The starting design was a 126-residue nanobody (VHH) modelled against the helices of large ribosomal subunit protein uL29 from Planctomycetota. Every structure and binding verdict here came from computation, with no experimental measurement behind it.

Target sequence: MTSLTELHEMSDEQLDATAKEAAETLFRLRFQSQSERLNTPSEIRKNRRLIARVKTIQTQRERAAQNA

Starting nanobody: EVQLVESGGGVVQPGGSLRLSCAASGFTFSKYIMYWYRQAAGIERELIASIFPYGWAVYVDSVKGRFTISRDNSENTMYLQMNSLRAEDTGLYYCARDEVDDDDYDYYIGESSLYWGQGTLVTVSS

Co-folded model of the target and the binder:
């Protein structure tokens, strides 16, 4: 799993790609669940957490970019 | 109460285009992954597209390049732009909301747990 330190070092483009890959994984798991039961709760949690971490960093960067 | 209302379905010729809308209420729309499913006669609903917070979109191969999912968080509305329609795209199209918002990591994926609209019919006929 990508560390929080690694995420903070990523460019906005790299963060977007990381989150997009996680989104594709979650989609594949949901698609597969239509034809078979899944026993992958840790994979689901990992990818949802990764997306949430990317979102948090992107929001922090947006706030830091704002000037008063 | 969670409500999802689809609209925009209709009858079109092969090669035609339609744009579906899903109006959402009763929840914080911007926090949820949203889905489009479709159901042809005699077949179970199938997932065709998803759109995540911040607009990340994922599609099944059969619609890639022809369909575009989008969302407008300020209008609480999700869209599906359908181009180059084929006869096999005929079916009842449903929007759906994910089981949990982006703050809940401990969840079991199951189709029966989704929140569903009532569907909008798309007919592609020669």
């Amino acid at each position: 799993m990508t560390s929080l330190t690694e995420l903070h070092e990523m460019s906005d483009e790299q963060l977007d790609a990381t989150a997009k890959e996680a989104a594709e994984t979650l989609f594949r798991l949901r698609f597969q669940s239509q034809s078979e039961r899944l026993n992958t709760p840790s994979e689901i949690r990992k990818n949802r957490r990764l997306i949430a971490r990317v979102k948090t960093i992107q929001t922090q960067r947006e706030r830091a970019a704002q000037n008063a | 109460e969670v409500q999802l209302v689809e609209s925009g379905g209709g009858v079109v010729q092969p090669g035609g285009s339609l744009r579906l809308s899903c109006a959402a209420s009763g929840f914080t729309f911007s926090k949820y992954i949203m889905y489009w499913y479709r159901q042809a006669a005699g077949i179970e609903r199938e997932l065709i597209a998803s759109i995540f917070p911040y607009g990340w979109a994922v599609y099944v191969d059969s619609v890639k390049g022809r369909f575009t999912i989008s969302r407008d968080n300020s209008e609480n509305t999700m869209y599906l732009q359908m181009n180059s329609l084929r006869a096999e795209d005929t079916g009842l199209y449903y929007c759906a909301r994910d089981e949990v918002d982006d703050d809940d990591y401990d969840y079991y994926i199951g189709e029966s747990s989704l929140y569903w609209g009532q569907g909008t019919l798309v007919t592609v006929s020669s």

Numbering runs sequentially along each chain, not by an antibody scheme. The binder's CDR2 and framework residues Leu47 and Val60 covered a hydrophobic patch around target Ala23, Phe27 and Phe31. Tyr35 in CDR1 met target Arg30, while an acidic CDR3 formed salt bridges with target Arg30, Arg45, Arg48 and Lys55. Each step mutated the best design so far, the incumbent.

The first step, p.Tyr105Asp in CDR3, was predicted to diminish binding. The tyrosine had rested against target Arg48, Arg49 and Ala52, whereas aspartate only grazed target Arg45. An acid looks attractive beside so many arginines, but its charge apparently could not replace the ring's packing.

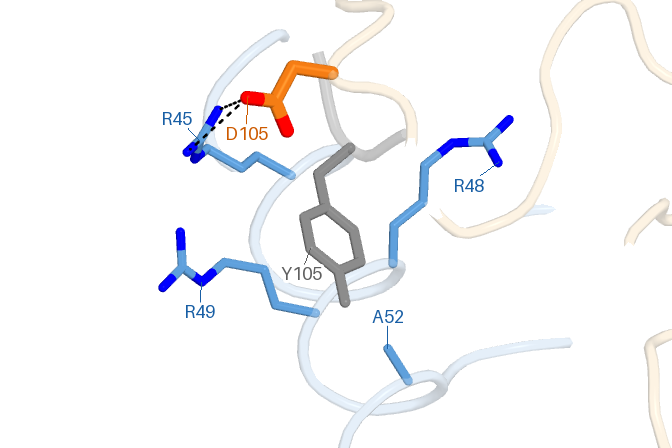
The p.Tyr105Asp site, with the old side chain in gray, the new one in orange, and target Arg45, Arg48, Arg49 and Ala52 in blue. Throughout, dashed lines are the polar contacts of just the one model drawn; only those that persist from model to model count as bonds in the text.

The pair p.Asp104Trp + p.Tyr105Asp also diminished predicted binding. Binder Asp104 had only brushed target Arg48, and neither new side chain found a lasting partner. The tyrosine's packing was lost again, and the neighbouring tryptophan did not take it over.

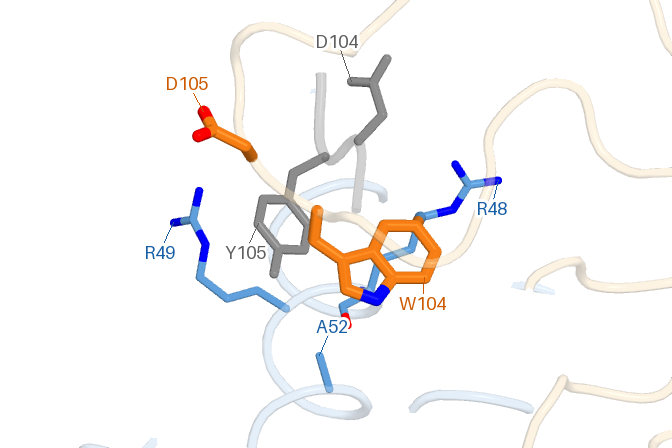
The p.Asp104Trp + p.Tyr105Asp sites near target Arg48, Arg49 and Ala52, with the old binder overlaid on the new pose.

With p.Asp98Ile, also in CDR3, binding was expected to diminish. Aspartate had bridged target Arg30 and Arg48, and isoleucine hardly reached either. Binder Glu99 lost its own salt bridge to target Arg30 too. New contacts, including a hydrogen bond from binder Ser113 to that arginine, seemingly did not make up for the missing charge pairs.

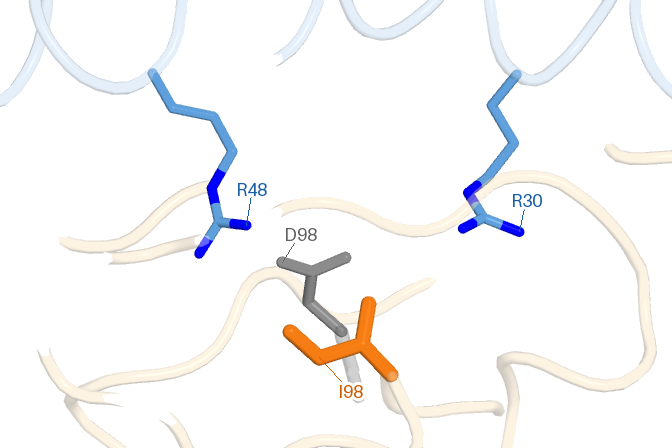
The p.Asp98Ile site beside target Arg30 and Arg48.

In CDR2, p.Ser50Thr was predicted to diminish binding. Serine had sat against target Phe27, and the mutant could not be placed reliably on the target. The extra methyl group may have crowded a tight spot, though there were no dependable contacts to confirm it.

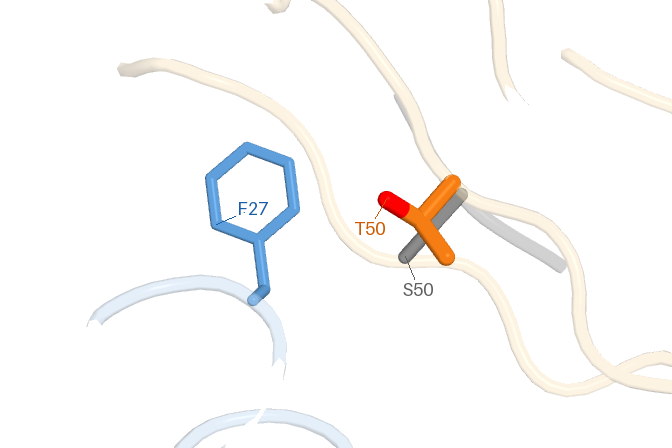
The p.Ser50Thr site with target Phe27.

Next came p.Tyr54Phe in CDR2, which diminished computed binding. The ring still lay against target Lys55, but removing the hydroxyl removed a hydrogen bond to target Thr59. The salt bridge from binder Glu99 to target Arg30 also disappeared. A polar tip seemed useful at this position.

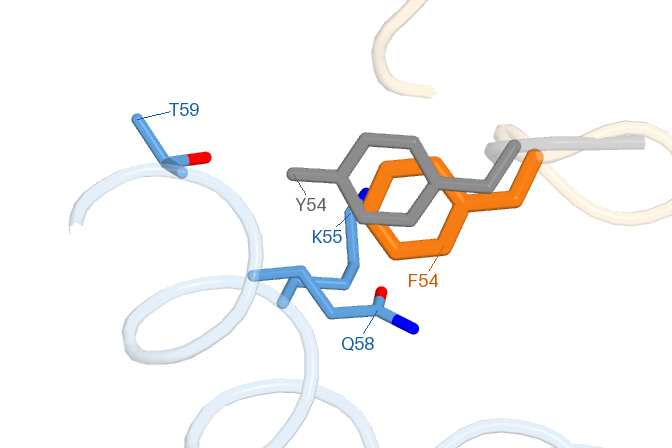
The p.Tyr54Phe site with target Lys55, Gln58 and Thr59.

The CDR1 mutation p.Tyr35Glu was predicted to diminish binding sharply. Tyrosine had both hydrogen-bonded to target Arg30 and pressed against it, while the glutamate variant had no trustworthy pose. Glutamate can pair with arginine in principle, but probably lacked the reach and flat surface needed here.

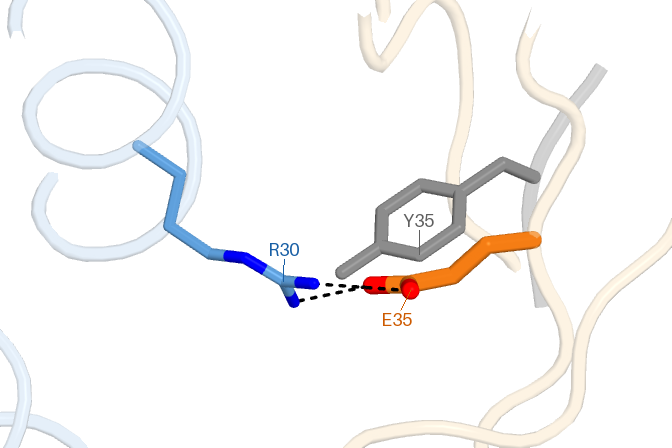
The p.Tyr35Glu site next to target Arg30.

Still on the starting design, p.Ile33Leu + p.Val58Phe was predicted to boost binding, and it became the incumbent. In CDR1, Ile33 had skimmed target Arg48, and leucine made no steady contact. In CDR2, Phe58 met the same target residues as valine had, Ala23, Glu24 and Phe27, plausibly covering them more fully. Nearby, binder Trp56 gained packing against target Ala23 and lost its hydrogen bond to target Asp16. Neither mutation was tested alone, so the credit belonged to the pair.

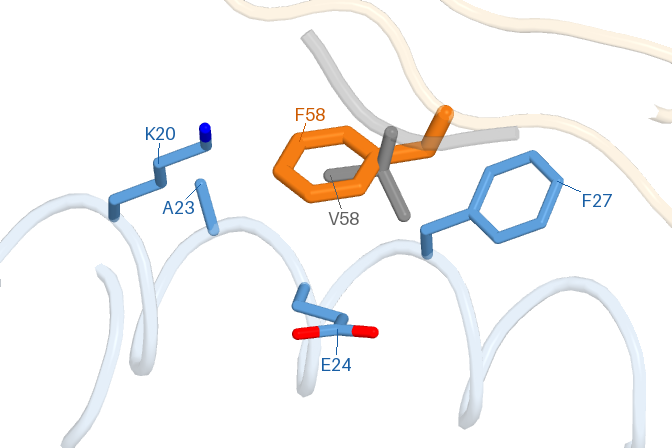
The p.Val58Phe site with target Lys20, Ala23, Glu24 and Phe27.

On this new background, p.Val100Tyr left predicted binding essentially unchanged and was not kept. Neither side chain at this CDR3 position engaged the target consistently, so the added ring presumably had nothing to work with.

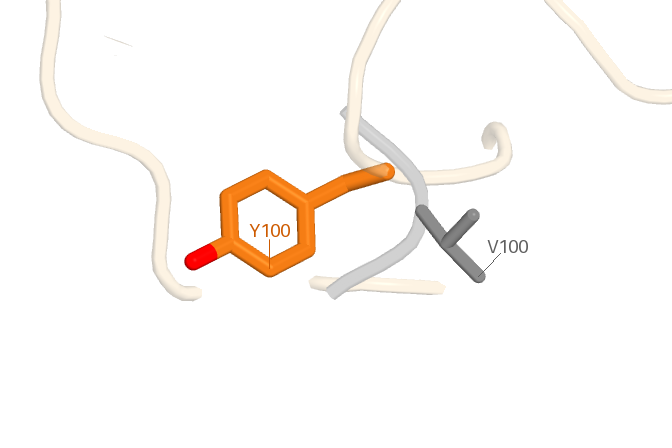
The p.Val100Tyr site, with no target residue close enough to draw.

Modelled binding diminished with p.Phe58Leu + p.Tyr107Phe. Leucine retained the three target partners of Phe58. In the incumbent's CDR3, Tyr107 had hydrogen-bonded to target Arg30 and leaned on target Ile44 and Arg48, and phenylalanine held none of these contacts. Either mutation could have contributed.

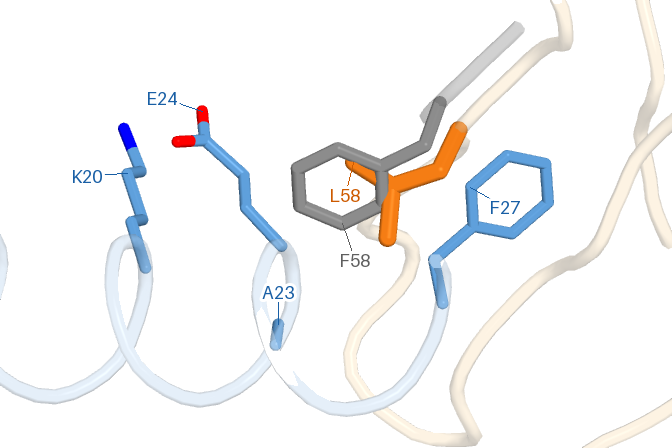
The p.Phe58Leu site in the double mutant, with target Lys20, Ala23, Glu24 and Phe27.

Taken alone, p.Phe58Leu was likewise predicted to diminish binding. Leucine still touched target Ala23, Glu24 and Phe27, but binder Trp56 lost its packing against target Ala23. This suggested that the phenyl ring both filled the patch better and helped seat the nearby tryptophan.

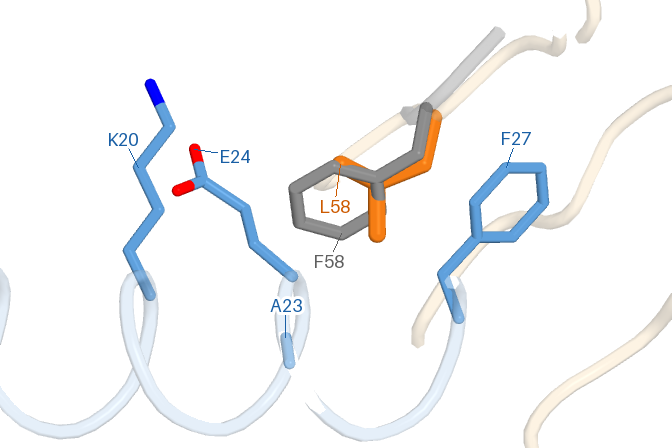
The lone p.Phe58Leu mutation, with target Lys20, Ala23, Glu24 and Phe27.

The combination p.Phe58Asp + p.Ile109Leu greatly diminished predicted binding. The incumbent had its Phe58 ring on the hydrophobic patch and CDR3 Ile109 against target Arg30 and Ile44, but the mutant gave no convincing complex. A carboxylate on a greasy surface beside target Glu24 was a likely liability, although the change at binder position 109 could not be excluded.

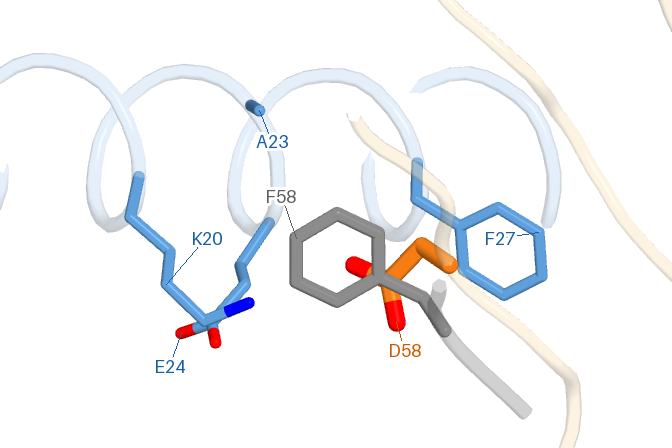
The p.Phe58Asp site facing target Lys20, Ala23, Glu24 and Phe27.

Expected binding held about level after p.Phe58Tyr + p.Asp104Asn, so the incumbent stayed. Tyrosine preserved the ring's three packing partners and added a hydrogen bond to the backbone of target Lys20. Binder position 104 had no stable contact before or after. The extra hydrogen bond brought no evident net gain, perhaps because the hydroxyl had to give up water to form it.

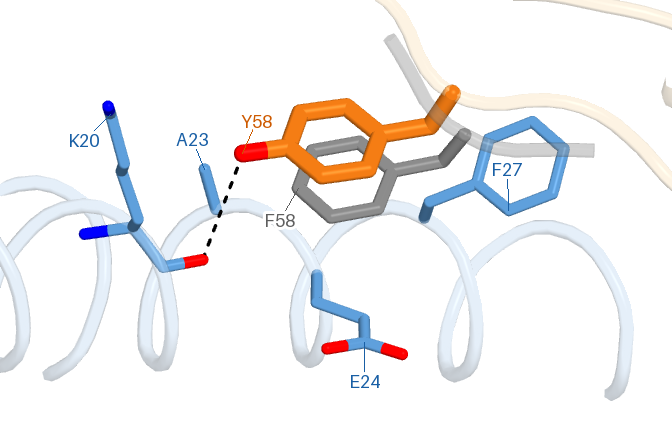
The p.Phe58Tyr site alongside target Lys20, Ala23, Glu24 and Phe27.

For p.Phe58Arg + p.Tyr59Val, the prediction was severely diminished binding. Binder Tyr59 had made only glancing contact with target Phe27, while binder Phe58 had packed against it, and no reliable pose emerged once both were replaced. Charge on the hydrophobic patch, lost support for CDR2, or both could have been responsible.

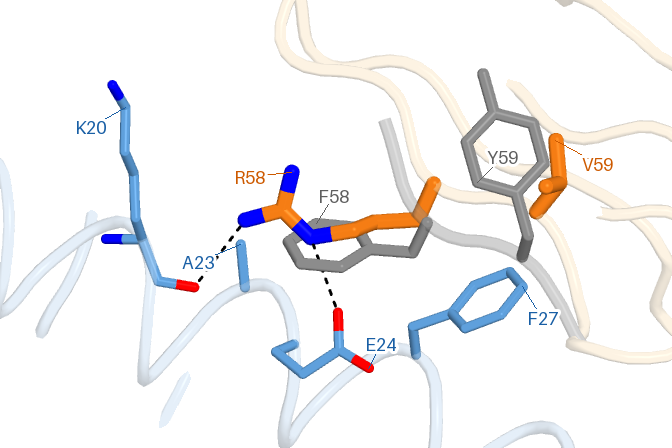
The p.Phe58Arg + p.Tyr59Val sites with target Lys20, Ala23, Glu24 and Phe27.

Enlarging the ring through p.Phe58Trp was predicted to diminish binding. Tryptophan lay against target Ala23, Glu24 and Phe27 just as phenylalanine had, so the contacts did not explain the result. A single six-membered ring may simply have fitted this surface best.

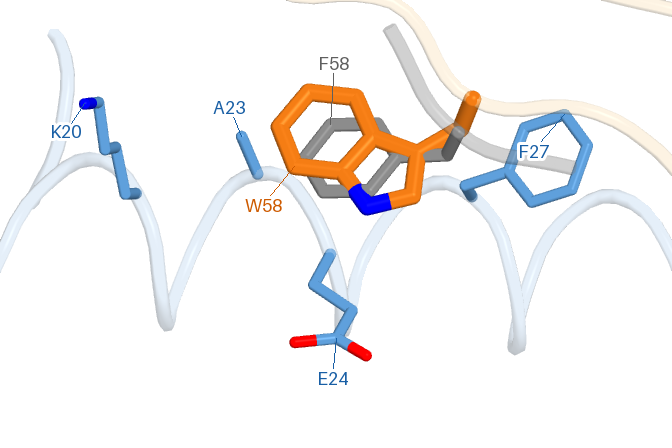
The p.Phe58Trp site opposite target Lys20, Ala23, Glu24 and Phe27.

Elsewhere in CDR2, p.Tyr54Lys was predicted to boost binding and was carried forward. In the incumbent, tyrosine had only packed against target Lys55. Lysine instead formed a salt bridge with target Asp16 and a hydrogen bond with target Gln58. Further salt bridges appeared from binder Glu44 to target Arg37 and from binder Glu99 to target Arg48, while binder Ile109 lost contact with target Ile44. A flexible, charged side chain apparently used polar partners that neither tyrosine nor phenylalanine had engaged.

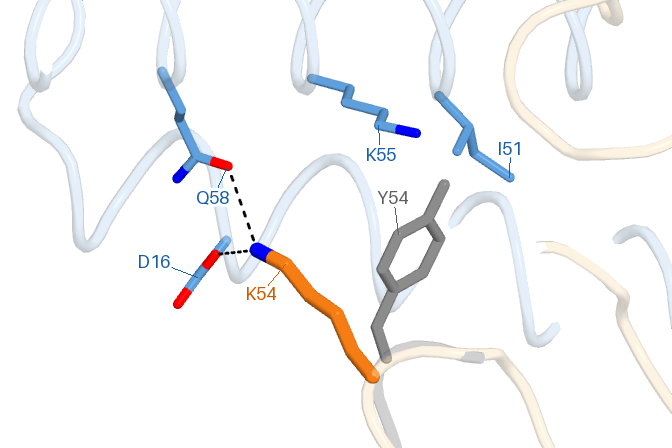
The p.Tyr54Lys site with target Asp16, Ile51, Lys55 and Gln58.

Adding p.Trp56Phe + p.Glu99Lys to that incumbent diminished computed binding by a wide margin. In CDR2, Trp56 had covered target Ala19, Lys20 and Ala23, of which phenylalanine kept only Lys20. In CDR3, Glu99 had paired with target Arg30 and Arg48, whereas lysine scarcely met Arg48. The pose shifted, bringing binder Lys31 to target Lys55 and Glu62 but separating binder Phe52 from target Ile51 and binder Glu44 from target Arg37. Reduced packing and charge repulsion were both plausible causes, and this step could not separate them.

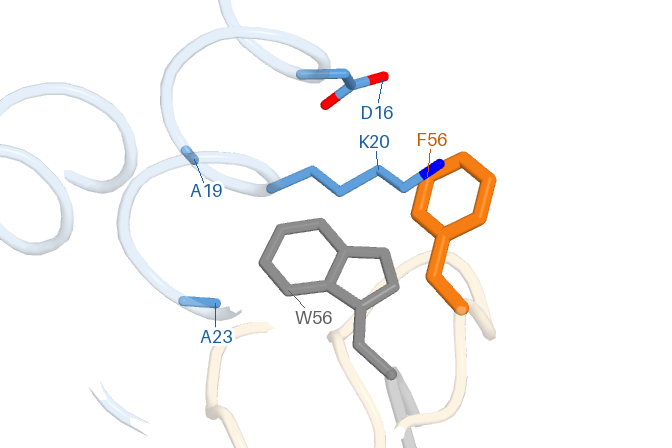
The p.Trp56Phe site with target Asp16, Ala19, Lys20 and Ala23.

The best design overall carried p.Ile33Leu + p.Tyr54Lys + p.Val58Phe. Its interface was modelled with confidence, and its predicted binding was far better than that of the start.

Final nanobody: EVQLVESGGGVVQPGGSLRLSCAASGFTFSKYLMYWYRQAAGIERELIASIFPKGWAFYVDSVKGRFTISRDNSENTMYLQMNSLRAEDTGLYYCARDEVDDDDYDYYIGESSLYWGQGTLVTVSS

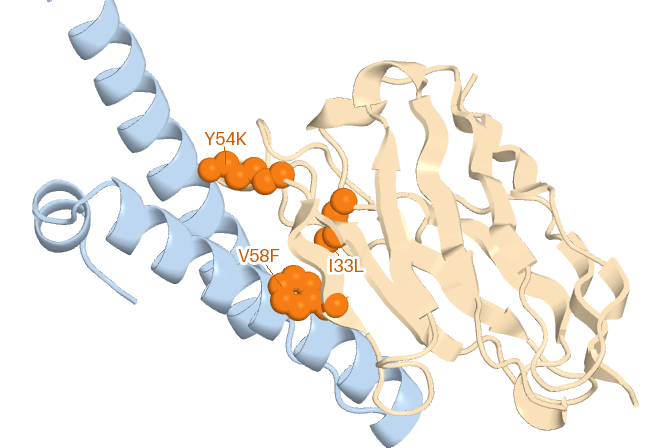
The whole final complex, with the target in pale blue, the binder in pale orange and the side chains that differ from the start as orange spheres.

For this target, the predictions favored a snug hydrophobic centre flanked by matching charges. Around target Ala23, Phe27 and Phe31, that meant binder Leu47, Phe52, Trp56 and Val60, a small serine at position 50, and phenylalanine at 58, where tyrosine appeared comparable. Toward target Asp16 and Gln58, they favored lysine at binder position 54. The target's basic residues Arg30, Arg48, Arg49 and Lys55 were met by binder Asp98, Glu99, Asp102, Asp103 and Asp106, with binder Tyr35 and Tyr105 supplying rings against the arginines.

The changes to avoid, by the same predictions, were swapping those two tyrosines for acids, replacing the acid at binder position 98 with a hydrophobe, branching the side chain at 50, and using phenylalanine at 54 or leucine or tryptophan at 58. Charge at 58, a smaller ring at 56 and lysine at 99 also looked unfavorable, though each was seen only alongside another mutation.